Designing a minibinder for a Thermococcus nucleotidyl transferase domain

The starting design is a 64-residue minibinder that sets its strands and loops against a polymerase nucleotidyl transferase domain-containing protein from Thermococcus.

Target: MSPIERKELMEILREVRARLEAILGDNLVEVILFGSYARGDATEGSDVDVLLLLKRWPSEEELEAITRATDEYAIDRGIVISLIPYVEGPGMAEDPLIISVQREGIKV

Starting design: LEELKEKAKELAQELENEHPSQKFLPFNFEGEEYILYVFSDGKYTLRLTKPDGTYVMAAEFEPQ

Predicted starting complex, target first:
Amino acid sequence: MSPIERKELMEILREVRARLEAILGDNLVEVILFGSYARGDATEGSDVDVLLLLKRWPSEEELEAITRATDEYAIDRGIVISLIPYVEGPGMAEDPLIISVQREGIKV
Amino acid sequence: LEELKEKAKELAQELENEHPSQKFLPFNFEGEEYILYVFSDGKYTLRLTKPDGTYVMAAEFEPQ
């Protein structure tokens, strides 16, 4: 089975972002697709890597809600979306993860 | 720092083996909270931050 197309993936991610906005409110700074799907070299087994840029680390309840926000896509369509919370902070600009996201990431 | 690094490598290997789609893991070590991030992009690497976003360390690790 081929990996999901970019256009369809972005529609899914917009739905996910709306759910995350409801969970996190103004804590949610940005939602950024990165990794193989952003580069265009995803394969059938690739996870969809998504950075959640936040002001503050989520509470336990918020983390649980974040984790559940993508369950239906895994269960119903076999699409694994890895939501990766990351708090803005000192040294962020030097983090190779953030550098790679800035280079190749696609804002949702 | 060396003990934290070894703990982080242990957790990263465990996370990659048991839940390879989970790219982060909060954990406590000696009374301090950390966030582990794991990447397998050509090599296995890990990163630690504090919950407030403060960068702590990066290291490479190898699955056995």
């Amino acid at each position: 089975m081929s990996p999901i197309e970019r256009k369809e993936l972005m529609e899914i991610l917009r739905e996910v972002r709306a759910r995350l906005e409801a969970i996190l409110g103004d804590n949610l700074v940005e939602v950024i697709l990165f990794g193989s799907y952003a580069r265009g070299d995803a394969t059938e087994g690739s996870d969809v890597d998504v950075l959640l840029l936040l002001k503050r680390w989520p509470s336990e309840e918020e983390l649980e809600a974040i984790t559940r926000a993508t369950d239906e896509y895994a269960i119903d369509r076999g699409i694994v979306i890895s939501l990766i919370p990351y708090v803005e902070g000192p040294g962020m600009a030097e983090d190779p993860l953030i550098i790679s996201v800035q280079r190749e990431g696609i804002k949702v | 720092l060396e003990e934290l690094k070894e703990k982080a490598k242990e957790l990263a290997q465990e996370l990659e083996n048991e839940h390879p789609s989970q790219k982060f893991l909060p954990f406590n070590f000696e009374g301090e909270e950390y966030i582990l991030y794991v990447f397998s992009d050509g090599k296995y690497t890990l990163r630690l931050t504090k919950p407030d976003g403060t960068y702590v360390m990066a290291a490479e690790f190898e699955p056995q």

Binder Ser21 hydrogen-bonds to target Asp47 and makes a backbone hydrogen bond with target Ser82, while binder Lys23 forms a salt bridge with the same aspartate. Binder Phe24, Ile35, Tyr37 and Pro51 cover a hydrophobic patch made of target Trp57, Leu63, Ile84, Pro85 and Tyr86. Binder Phe39 rests on target Leu97, and binder Arg47 pairs with target Asp95. All structures and outcomes here are computed predictions about the interface, not measurements.

1. Problem: What do the binder swaps S21G/K23R/F24R/D52N do? Solution: Predicted affinity falls sharply, and the variant has no reliable placement. Burying arginine where binder Phe24 meets target Trp57 and Leu63 is probably costly, though glycine also removes the hydroxyl of binder Ser21.

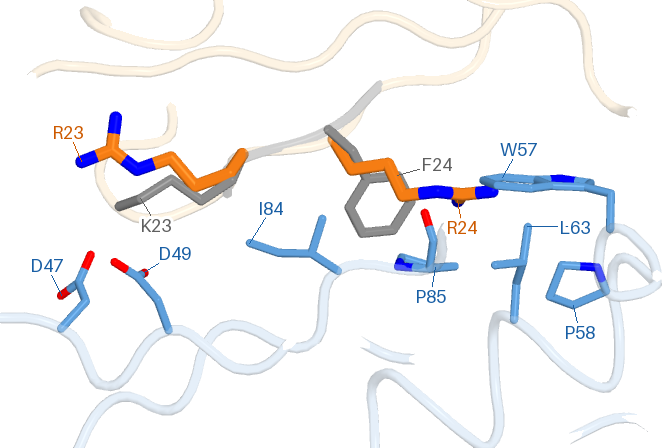
F24R/K23R overlaid on the earlier pose near target Asp47, Trp57 and Leu63, with old side chains gray, new ones orange and target residues blue. The close-ups each come from a single predicted structure, whose polar contacts are dashed; the description keeps to bonds found in a majority of the models.

2. Problem: How does K23Y/I35Y/G53M fare? Solution: There is a large fall in predicted affinity, with no trustworthy pose. Tyrosine cannot reproduce binder Lys23's salt bridge, and a ring replacing binder Ile35 may crowd target Trp57.

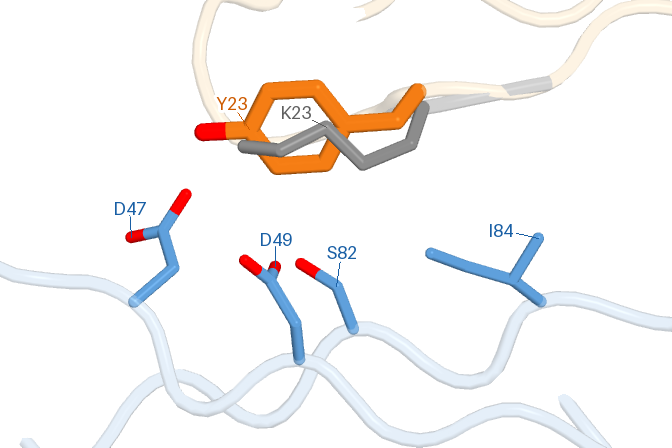
K23Y overlaid on the earlier pose, beside target Asp47, Asp49, Ser82 and Ile84.

3. Problem: What follows from L1M/N28T/F39Q/Y55F? Solution: Predicted affinity rises, making this the running best. Binder Tyr55 only grazes target Pro90, whereas Phe55 forms a backbone-to-backbone hydrogen bond with it and lies against target Gly91 and Asp95. Shedding the hydroxyl may let the ring settle closer, although no swap is tested alone. Binder position 39 gives up target Leu97, which binder Arg47 now touches, and binder Thr49 reaches target Tyr86. Binder positions 1 and 28 make no lasting contact.

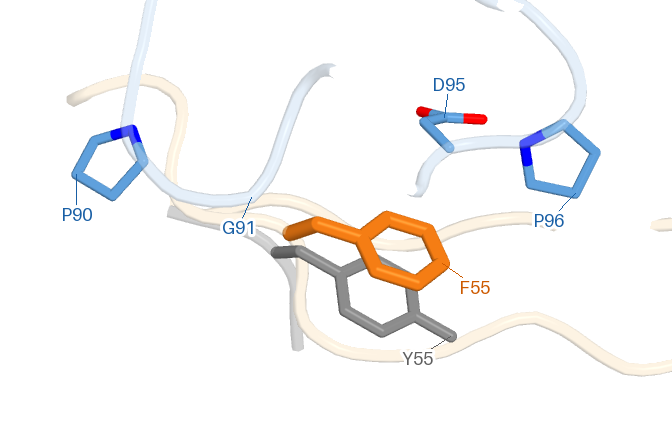
Y55F with target Pro90, Gly91, Asp95 and Pro96.

4. Problem: On that background, what does P26L/Y37Q/F55Y do? Solution: Predicted affinity falls. Binder Gln37 keeps the hydrogen bond to target Pro85's backbone but loses the ring's packing along target Ile84 to Tyr86. Binder Tyr55 drops the bond to target Pro90, and binder Ser21 and Lys23 release target Asp47, so several losses may contribute.

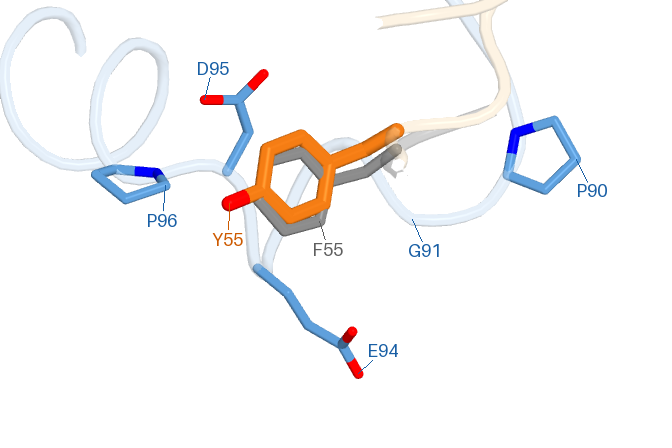
F55Y with target Pro90, Gly91, Asp95 and Pro96.

5. Problem: How does K23F/T49V/P51I compare with the running best? Solution: It lowers predicted affinity. Binder Val49 still touches target Tyr86, and binder Ile51 leans on target Trp57. Binder Phe23 keeps its packing but cannot pair with target Asp47, and binder Ser21 loses its hydrogen bonds, suggesting that these polar links outweigh the added hydrophobic contact.

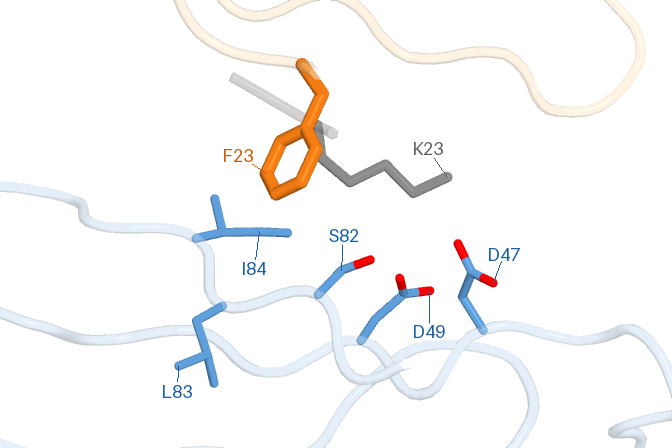
K23F with target Asp47, Ser82 and Ile84.

6. Problem: What happens with I35P/P51A/D52E? Solution: Predicted affinity drops steeply, leaving the pose uncertain. Binder Ile35 meets target Trp57 from a strand, which proline, lacking a backbone NH, may disrupt.

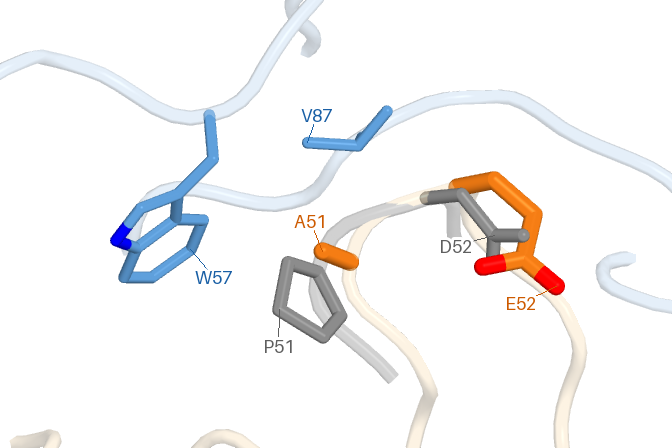
D52E/P51A near target Trp57 and Val87.

7. Problem: What is the effect of I35E/D41A/R47I? Solution: Predicted affinity falls a long way, and no dependable pose emerges. The swaps remove the salt bridges from binder Asp41 to target Arg39 and from binder Arg47 to target Asp95, and would put a charge against target Trp57. Any of these could contribute.

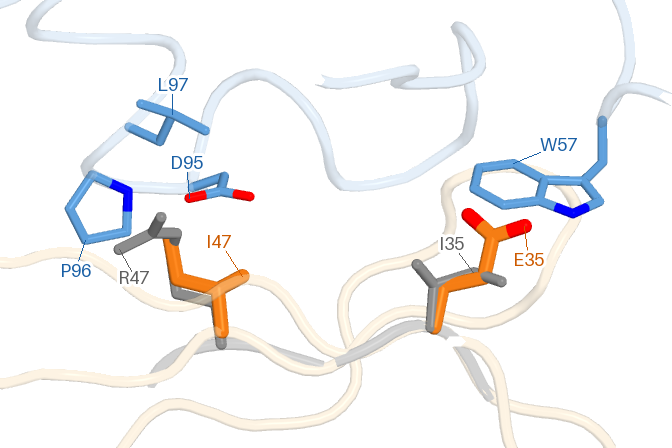
R47I/I35E overlaid on the earlier pose, near target Trp57, Asp95 and Leu97.

8. Problem: Where does P26N/P51A/D52N lead? Solution: Predicted affinity falls. All three binder positions only skim the target, before and after, so their contacts explain little. Elsewhere, binder Ser21 loses its hydrogen bond to target Asp47, perhaps because replacing the prolines loosens the backbone.

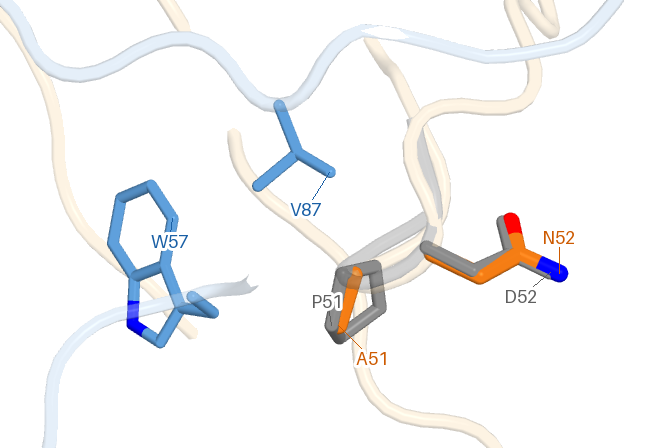
D52N/P51A near target Trp57 and Val87.

9. Problem: What about K23I/D41K/D52W/G53V? Solution: The fall in predicted affinity is large, and the binder cannot be placed reliably. Charge offers a plausible reason: binder Ile23 cannot pair with target Asp47, and binder Lys41 would repel target Arg39.

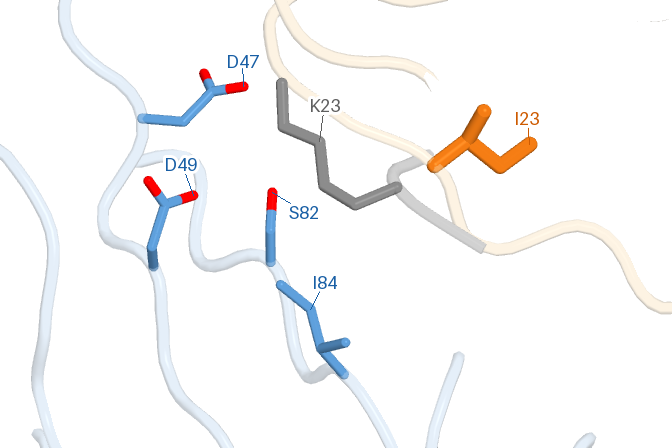
K23I overlaid on the earlier pose, beside target Asp47, Asp49 and Ile84.

10. Problem: How does F24L/P26A/I35V/D41N perform? Solution: Predicted affinity falls sharply, without a convincing pose. Shrinking binder Phe24 and Ile35 may leave target Trp57 poorly covered, while neutral binder Asn41 forfeits the salt bridge to target Arg39.

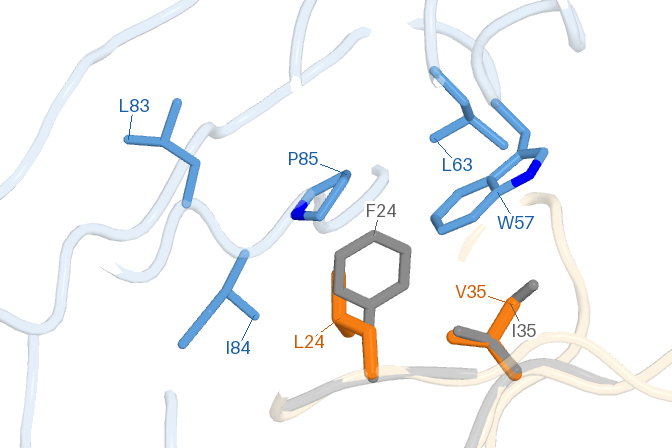
F24L/I35V overlaid on the earlier pose, near target Trp57, Leu63 and Pro85.

11. Problem: What comes of S21K/F24V/I35W/D41E? Solution: Predicted affinity plunges, and the pose is doubtful. Valine at binder position 24 and tryptophan at 35 stay hydrophobic but may fit poorly around target Trp57. Lysine is also much longer than binder Ser21, which bonds to target Asp47.

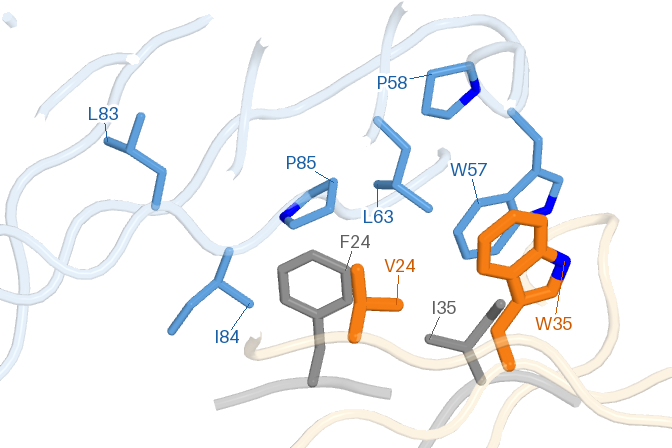
F24V/I35W with target Trp57, Leu63, Ile84 and Pro85.

12. Problem: What does E16K/E18K/R47S do? Solution: Predicted affinity rises sharply, and this variant becomes the running best. Binder Ser47 hydrogen-bonds to target Asp95 in place of arginine's salt bridge. The smaller residue may free room around target Leu97, which now touches binder Tyr37 and hydrogen-bonds through its backbone to binder Gln39. Binder Lys23 adds a salt bridge to target Asp49. Binder Lys16 and Lys18, on the helix, make no lasting contact but could complement the acidic target at a distance, so the credit cannot be assigned.

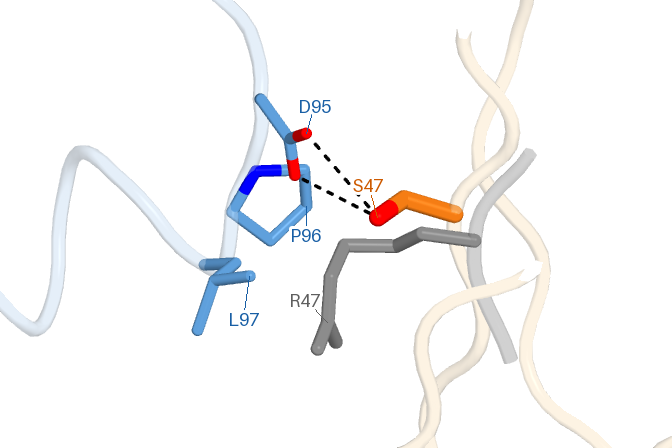
R47S with target Asp95, Pro96 and Leu97.

13. Problem: From there, how does K16A/H19K/Y37V/Q39E fare? Solution: Predicted affinity falls steeply. Binder Val37 still touches target Ile84 and Leu97 but loses Pro85 and Tyr86, presumably for lack of reach. Binder Glu39 no longer bonds to target Leu97's backbone. Links from binder Ser21 to target Asp47 and binder Asp41 to target Arg103 also disappear.

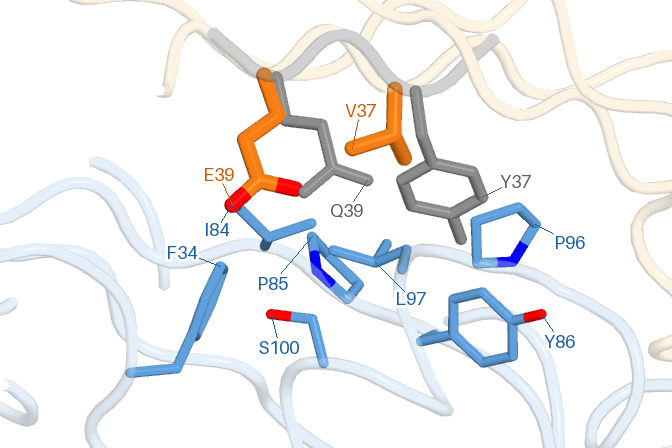
Y37V/Q39E with target Ile84, Pro85, Tyr86 and Leu97.

14. Problem: What results from K5I/V38I/T45I? Solution: Predicted affinity holds about level, and the running best stays. Binder Ile45 gains contact with target Pro96, possibly offset by binder Gln39 losing its hydrogen bond to target Leu97. The other swapped positions make no persistent contact.

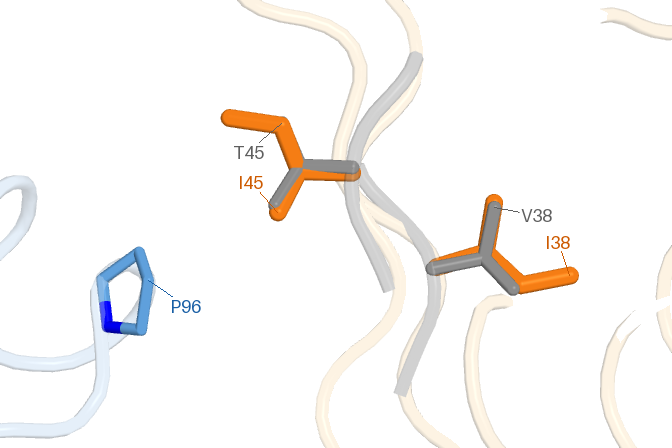
T45I/V38I shown with target Pro96.

15. Problem: How does S21Y/K23A/T45I/F55A compare? Solution: It brings a large fall in predicted affinity. Binder Tyr21 and Ala23 offer only packing where serine and lysine make hydrogen bonds and salt bridges. Binder Ala55 keeps the backbone bond to target Pro90 but, without a ring, loses target Glu94, Asp95 and Pro96. Binder Ile45's contact with that last proline apparently cannot compensate.

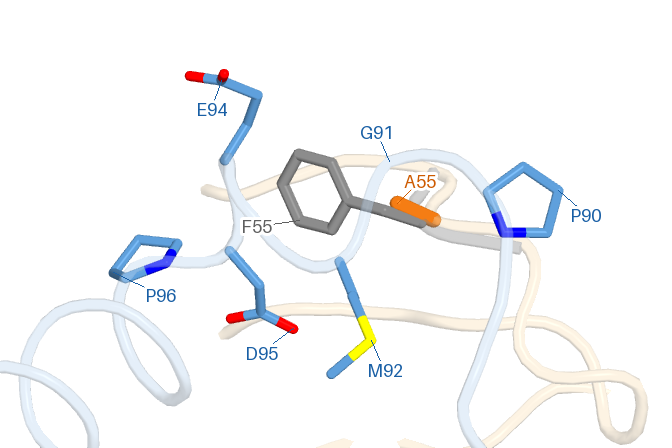
F55A with target Pro90, Gly91, Glu94, Asp95 and Pro96.

16. Problem: What happens with K23Y/T45I/S47T? Solution: Predicted affinity falls. Binder Tyr23 hydrogen-bonds to target Asp47, probably a poor trade for salt bridges to both Asp47 and Asp49. Binder Thr47 rests against target Asp95 and Pro96 without serine's hydrogen bond, and binder Ile45 makes no stable contact here.

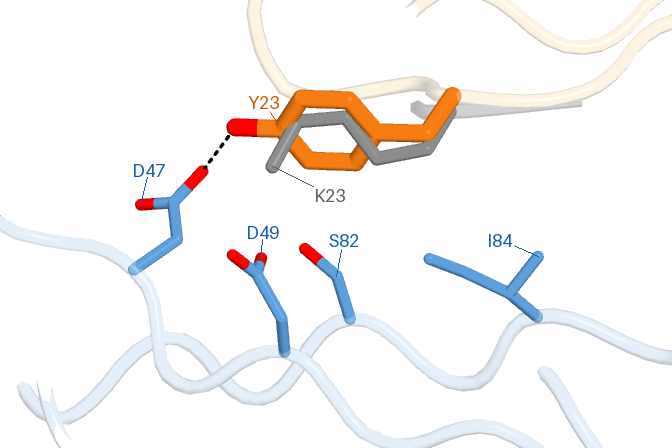
K23Y with target Asp47, Asp49, Ser82 and Ile84.

The overall best is variant 12, carrying L1M/E16K/E18K/N28T/F39Q/R47S/Y55F. Its interface is modelled with confidence, and its predicted affinity is far above the start's.

Final design: MEELKEKAKELAQELKNKHPSQKFLPFTFEGEEYILYVQSDGKYTLSLTKPDGTFVMAAEFEPQ

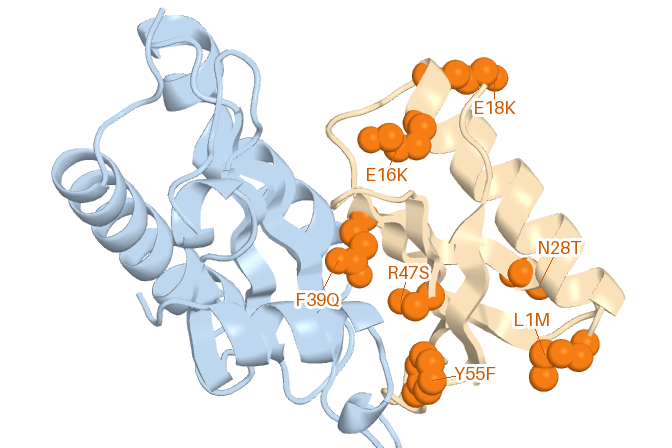
The final complex, with the target pale blue, the binder pale orange and side chains that differ from the start as orange spheres.

The predictions favor a binder with a closely fitted hydrophobic centre: Phe24 and Ile35 against target Trp57, and Tyr37 supplying both a ring and a hydrogen bond along the target strand at Pro85. Around it they favor complementary polar groups, with small binder Ser21 and positive Lys23 facing the target's Asp47 and Asp49 patch, and negative binder Asp41 facing target Arg39 and Arg103. Along target Pro90 to Leu97, the preferred binder combination is an amide at 39, a small hydroxyl side chain at 47 and phenylalanine at 55. Because the swaps come in groups, these preferences are inferences. The predictions argue against adding charge or proline to the hydrophobic centre, resizing its side chains, or trading the bonds to the target's aspartates for packing alone.